Student: The target is an anti-sigma factor antagonist from Micromonosporaceae.

Target sequence: MTDGRWEMSPDLESTAAELSLTVVRDGAEVRVAADGEVDMSTADSLRDCLDELLDQKPEKVVVDLAGVTFLDSSGIATLVRAYNRAINQGAGLNVVNCQANVRRVLELTGLLAVMTEGT

Starting minibinder: RFKRYLELFKKVTDKDEKRELMVEILDEMEEIFDRRLKRGEEEGDSELLAVVEIFKDLVEEADEEDFEVVVIVFEIFIDLIN

In silico complex, binder last:
Amino acid sequence: MTDGRWEMSPDLESTAAELSLTVVRDGAEVRVAADGEVDMSTADSLRDCLDELLDQKPEKVVVDLAGVTFLDSSGIATLVRAYNRAINQGAGLNVVNCQANVRRVLELTGLLAVMTEGT
Amino acid sequence: RFKRYLELFKKVTDKDEKRELMVEILDEMEEIFDRRLKRGEEEGDSELLAVVEIFKDLVEEADEEDFEVVVIVFEIFIDLIN
């Protein structure tokens, strides 16, 4: 019974969004799994992570959004920046496992088409 | 309707002019989608309005290097809603 809850207490704590990032390397591919919310308060954390990974010149970056429950314009801008860096250095960047609401936003903005074709 | 916007947008090559044109197109899309939503004509217009807001924020937030990708995805967006 591991449904991902850590004792959901209704006592609201800080209003800051939280984002957790896990990096796995597999040869020339790197994968970053994001868990939480990507918004104005957390997007810099994702940006710094992706910048650091791209500095290492991978052939491909996979952004796993399975745990992302919310993605706003700050998160979109972060993905755009990372994608631009990847193509400029001859690498690929893909997103995978989007939840339905996030997938719909990426689809409507055109980012899903760009980030799932693979270069 | 939006097909004409795409054709005009592709012809402009100056980045500052493209940015200004993108804002003008987004403002018009917002007006169209808001009017359609109020009339109950299409159910997806609230999602399209949210996307318009995202593009407006992207235009303001992206630096010049990142704007080239914003242009690419905006052109895809216009194609999708045609």

Tutor: All structures and changes in binding here are predictions, not measurements.

Student: What happens with glycine in place of the binder's Val73, which rests against the target's Leu111?

Tutor: Predicted affinity rises sharply, and this mutant becomes the template, the design to build on. Gly73 only grazes the target's Thr109, Gly110 and Leu111, but binder Glu47 now reaches target Leu108, and binder Asp66 reaches target Val80. Removing the side chain may let the helix settle closer.

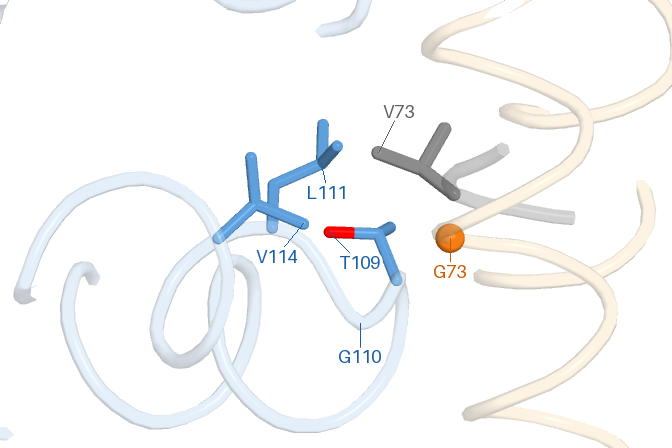
Glycine in place of Val73 near Thr109, Gly110 and Leu111, with the old side chain gray, the new residue orange and target residues blue. In every panel, a dashed line is a polar contact in that particular model; the discussion ignores those that don't recur across predictions.

Student: How about asparagine in place of Phe55 and methionine in place of Asp66? Phe55 contacts the target's Thr109, and Asp66 its Val80 and Arg81.

Tutor: The pair is predicted to diminish binding. Met66 adds target Ala77 and binder Phe77 meets target Leu108, but Asn55 nearly loses Thr109. Either the missing ring or the missing negative charge beside Arg81 could be responsible.

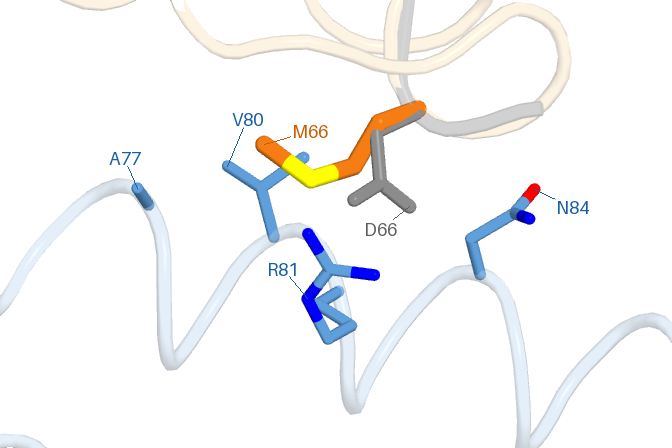
Methionine in place of Asp66, with target Ala77, Val80 and Arg81.

Student: Glu47 lies against the target's Leu108 and Arg104, forming a salt bridge with the arginine. What about histidine in place of Glu47?

Tutor: That mutant is far less likely to bind, by the model, and has no reliable placement on the target. Histidine is shorter and mostly neutral, so losing the salt bridge is a likely cause.

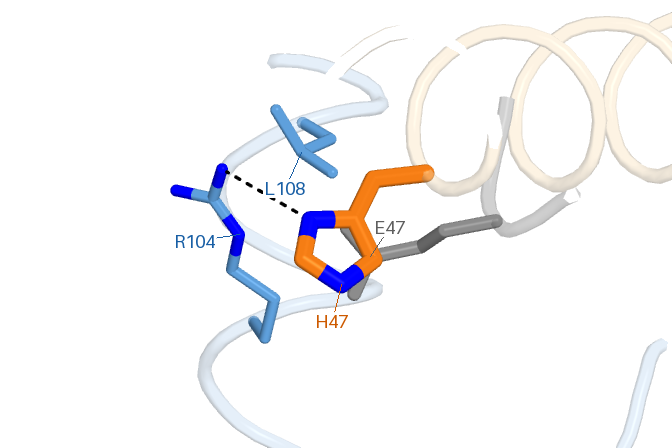
Histidine in place of Glu47, with target Arg104 and Leu108.

Student: And aspartate in place of Glu65, which has a backbone hydrogen bond with the target's Asn84?

Tutor: Predicted affinity holds about steady, so the template stays. Asp65 only brushes Asn84, while binder Phe77 gains target Leu108. The hydrogen bond seems dispensable.

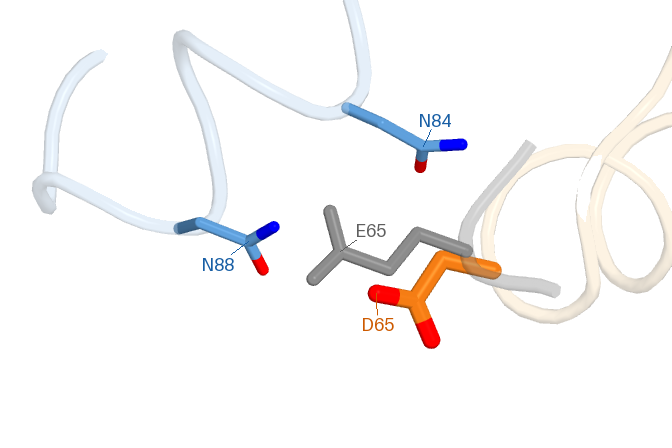
Aspartate in place of Glu65, with target Asn84 and Asn88.

Student: Take threonine in place of Leu58 and isoleucine in place of Val69. Leu58 touches the target's Ile76 and Ala77, and Val69 its Val80, Tyr83 and Asn84.

Tutor: Predicted affinity falls steeply, and the complex becomes uncertain. Threonine may cover the hydrophobic patch poorly, or isoleucine may crowd a snug site; this mutant cannot separate the two.

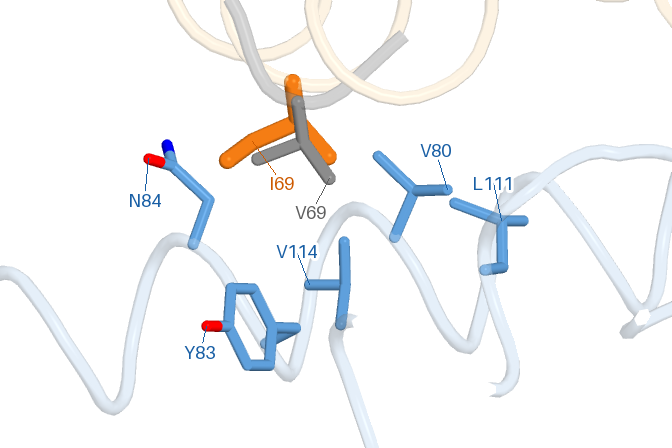
Isoleucine in place of Val69, with target Val80, Tyr83 and Asn84.

Student: What about aspartate in place of Glu61, which just skims the target's Ala77?

Tutor: Binding is predicted to stay much the same, and so does the template. Asp61 makes no lasting contact, suggesting this position contributes little.

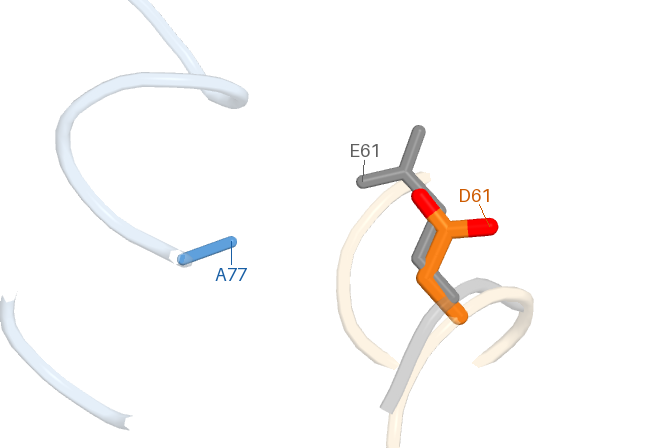
Aspartate in place of Glu61, with target Ala77.

Student: Suppose we put isoleucine in place of Asp66, against the target's Val80 and Arg81, and leucine in place of Phe74, which grazes its Thr109.

Tutor: By the model, this mutant is less likely to bind. Ile66 keeps both neighbors, but Leu74 loses touch. Binder Glu65 gains a salt bridge with Arg81, while binder Val69 loses target Asn84. Both mutants removing the acid at 66 fare worse, though each carries another mutation.

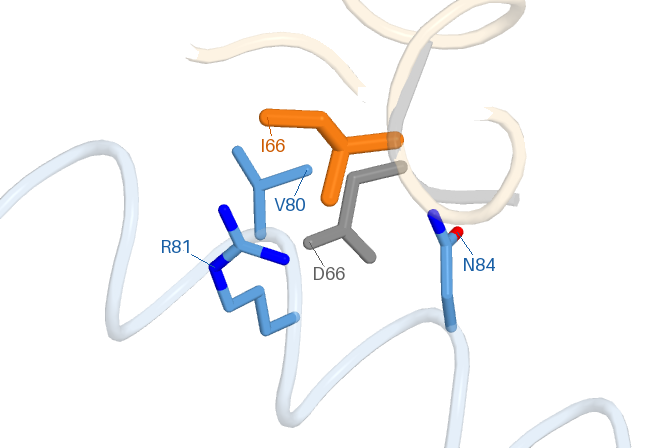
Isoleucine in place of Asp66, with target Val80, Arg81 and Asn84.

Student: How about phenylalanine in place of Ile54, with isoleucine in place of Val69? Ile54 meets the target's Ser73 and Ile76, and Val69 its Val80, Tyr83 and Asn84.

Tutor: Together they are predicted to diminish binding greatly, leaving no trustworthy arrangement. Both add bulk and may overfill the interface. Ile69 appears in two much poorer mutants, making it a suspect, but never alone.

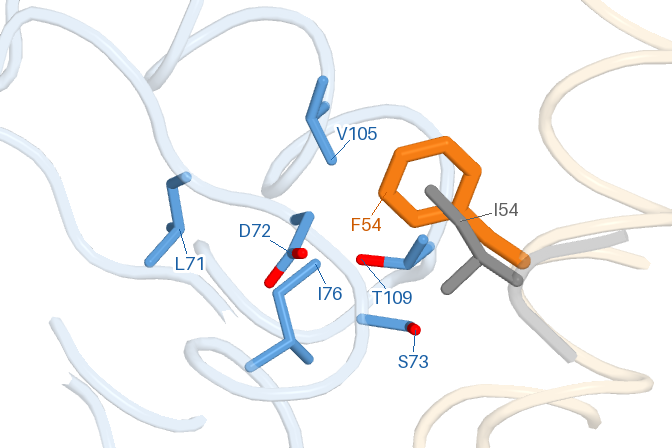
Phenylalanine in place of Ile54, with target Ser73, Ile76 and Thr109.

Student: And tyrosine in place of Phe55, beside the target's Thr109?

Tutor: Predicted affinity is essentially unchanged, and the template stands. Tyr55 keeps the contact and hydrogen-bonds to Thr109's backbone, while binder Asp66 loses target Val80. The new bond may merely repay the cost of taking its hydroxyl out of water.

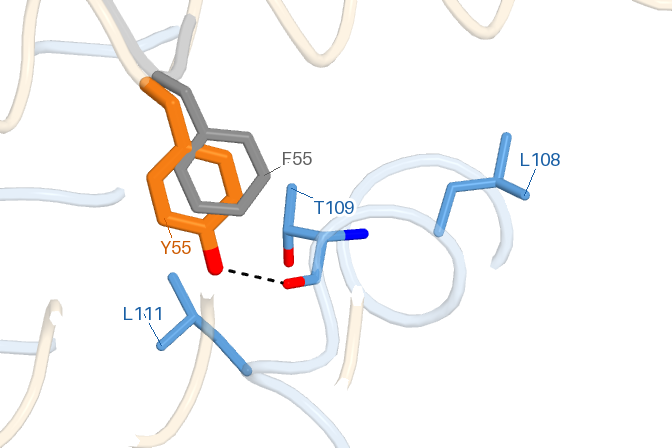
Tyrosine in place of Phe55, with target Leu108, Thr109 and Leu111.

Student: Val51 sits against the target's Leu108. What does alanine in place of Val51 do?

Tutor: Predicted affinity falls. Ala51 scarcely reaches the target's Leu108 and Thr109, although binder Ile54 picks up Thr109. A lone methyl group probably leaves this hydrophobic spot underfilled.

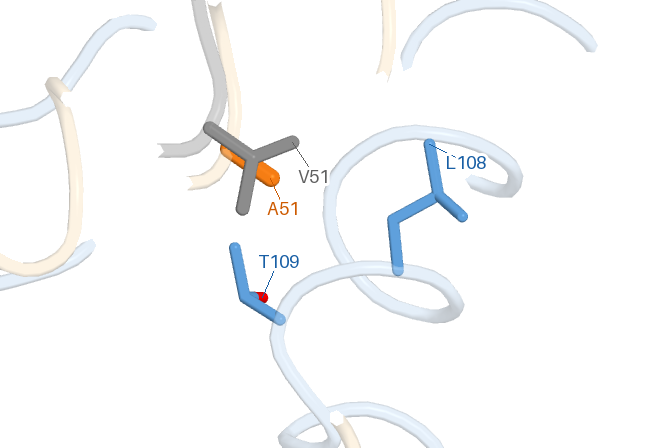
Alanine in place of Val51, with target Leu108 and Thr109.

Student: What about arginine in place of Val69, among the target's Val80, Tyr83 and Asn84?

Tutor: The mutant is much less likely to bind, by the model, and finds no dependable fit. A long, charged side chain probably cannot occupy the compact, largely nonpolar site that suits valine.

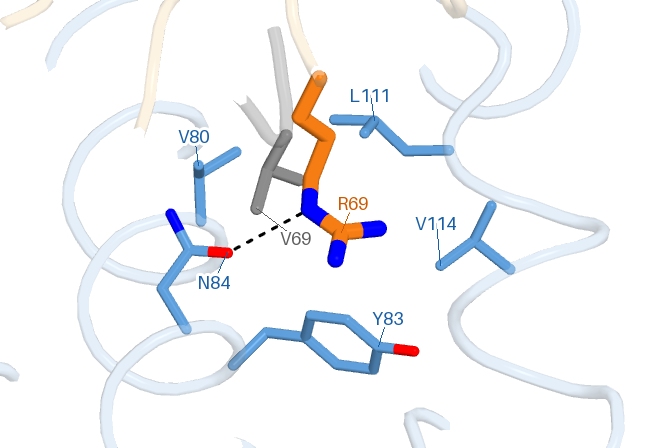
Arginine in place of Val69, with target Val80, Tyr83 and Asn84.

Student: Consider lysine in place of Glu47, the salt-bridge partner of the target's Arg104, and leucine in place of Val51. Both old residues touch its Leu108.

Tutor: Predicted affinity falls a long way, with no convincing complex. Lysine probably repels Arg104, consistent with the loss when histidine replaces the acid. Leucine's own effect is unknown.

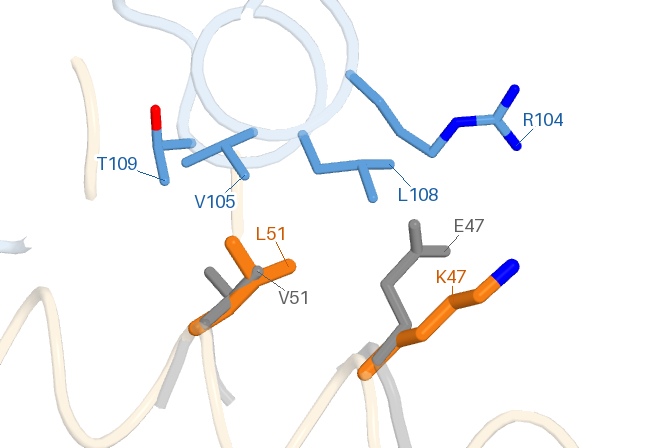
Lysine in place of Glu47 and leucine in place of Val51, with target Arg104, Val105 and Leu108.

Student: And isoleucine in place of Val51, with glutamine in place of Leu80? Val51 contacts the target's Leu108, while the binder's Leu80 lightly touches target Glu107 and Leu108.

Tutor: This pair is predicted to boost binding and becomes the template. Ile51 spans the target's Val105, Leu108 and Thr109, and Gln80 hydrogen-bonds to the backbone of its Glu107. Fuller packing, the new bond or both could account for the gain.

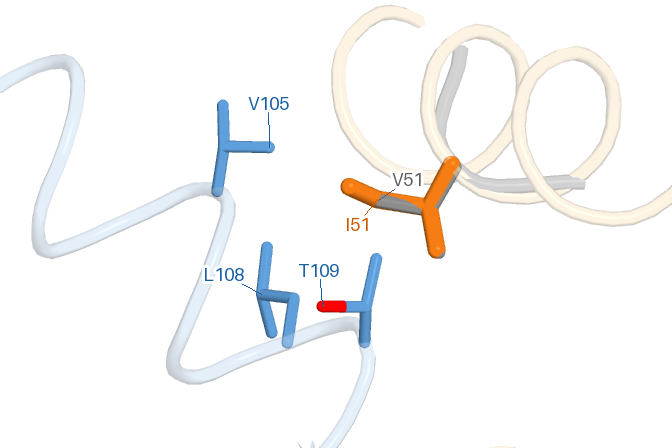
Isoleucine in place of Val51, with target Val105, Leu108 and Thr109.

Student: What about serine in place of Arg1, which has no stable target contact, and glutamate in place of Asp66, against the target's Val80 and Arg81?

Tutor: Predicted affinity rises substantially, and both mutations enter the template. Ser1 makes no stable contact either, while Glu66 lies against the target's Arg81 and Asn84. Binder Glu65 hydrogen-bonds to target Asn88, binder Ile72 meets target Val114, and binder Val69 loses Asn84. The longer acid may seat this helix better, but serine could contribute too.

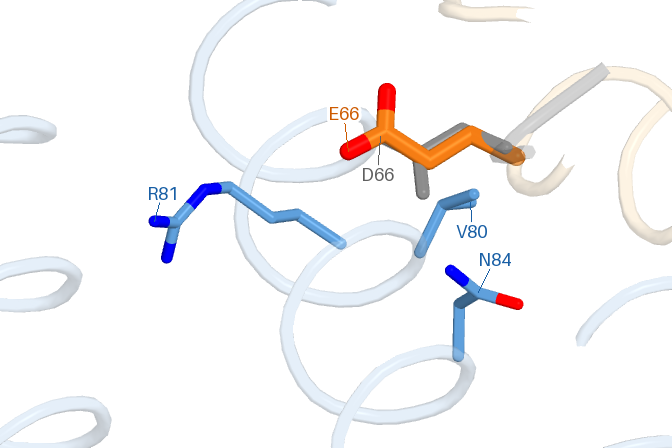
Glutamate in place of Asp66, with target Val80, Arg81 and Asn84.

Student: How does arginine in place of Ile72 fare, given that contact with the target's Val114?

Tutor: The mutant is about as likely to bind, by the model, and the template is kept. Arg72 still touches Val114, perhaps using its hydrocarbon stem while its charge stays in water.

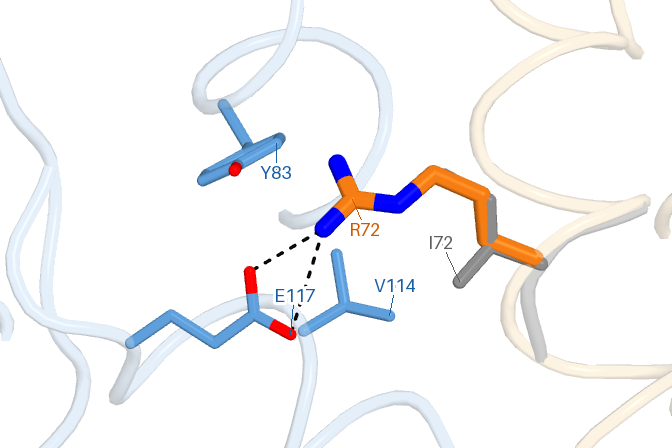
Arginine in place of Ile72, with target Tyr83, Val114 and Glu117.

Student: And glutamine in place of Phe74, with methionine in place of Gln80? Phe74 brushes the target's Thr109, and Gln80 hydrogen-bonds to its Glu107 backbone.

Tutor: They are predicted to diminish binding severely, and the placement becomes unreliable. Methionine cannot replace glutamine's side-chain hydrogen bond, and losing Phe74 might unsettle the binder's own fold. Either could be the cause.

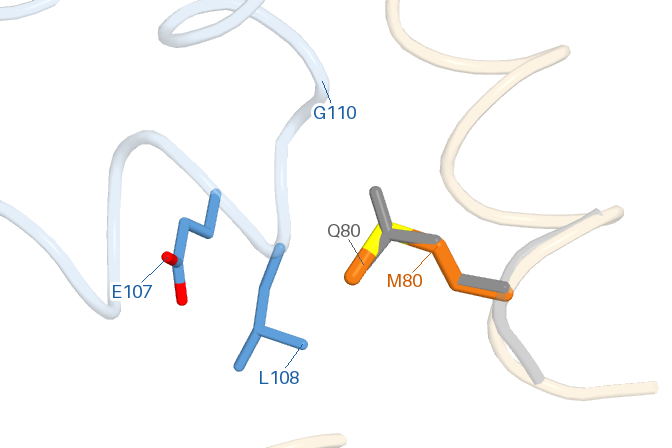
Methionine in place of Gln80, with target Glu107, Leu108 and Gly110.

Student: Which design comes out best overall?

Tutor: The template carrying Ser1, Ile51, Glu66, Gly73 and Gln80. Its predicted affinity is far above the starting design's, and its interface is modelled with confidence.

Final sequence: SFKRYLELFKKVTDKDEKRELMVEILDEMEEIFDRRLKRGEEEGDSELLAIVEIFKDLVEEADEEEFEVVVIGFEIFIDQIN

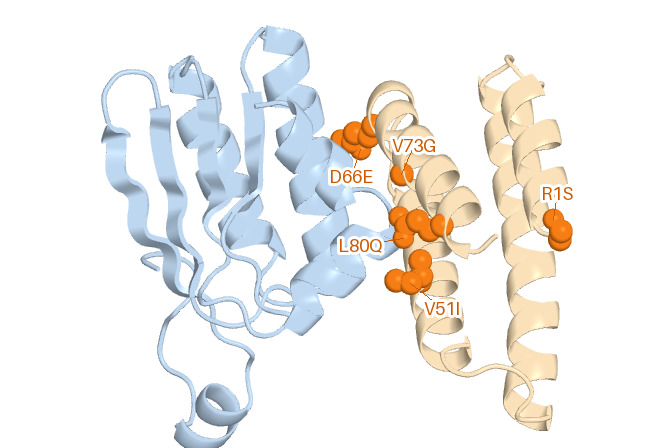
The final complex, with the target pale blue, the binder pale orange and side chains that differ from the start as orange spheres.

Student: So what does this target want from a binder?

Tutor: The predictions favor two binder helices with closely fitted nonpolar side chains: Ile51 on the target's Val105, Leu108 and Thr109, Ile54 and Leu58 around its Ile76, and Val69 on its Val80 and Tyr83. Binder position 55 accepts phenylalanine or tyrosine, and 73 does much better with glycine than valine.

Around that core, they favor an acid at binder position 47 for the target's Arg104. Glutamate at 66, beside target Arg81, and glutamine at 80, bonding to the backbone of target Glu107, also look useful, though each arrives with another mutation. Binder Asp57 hydrogen-bonds to target Ser73 but is never varied, while binder positions 61, 65 and 72 tolerate the swaps tried.

Avoid losing the acid at 47, shrinking 51 to alanine or putting arginine at 69. On evidence from paired mutations only, be wary of extra bulk at 54 or 69, smaller polar residues at 55 or 58, nonpolar residues at 66, and replacing Phe74.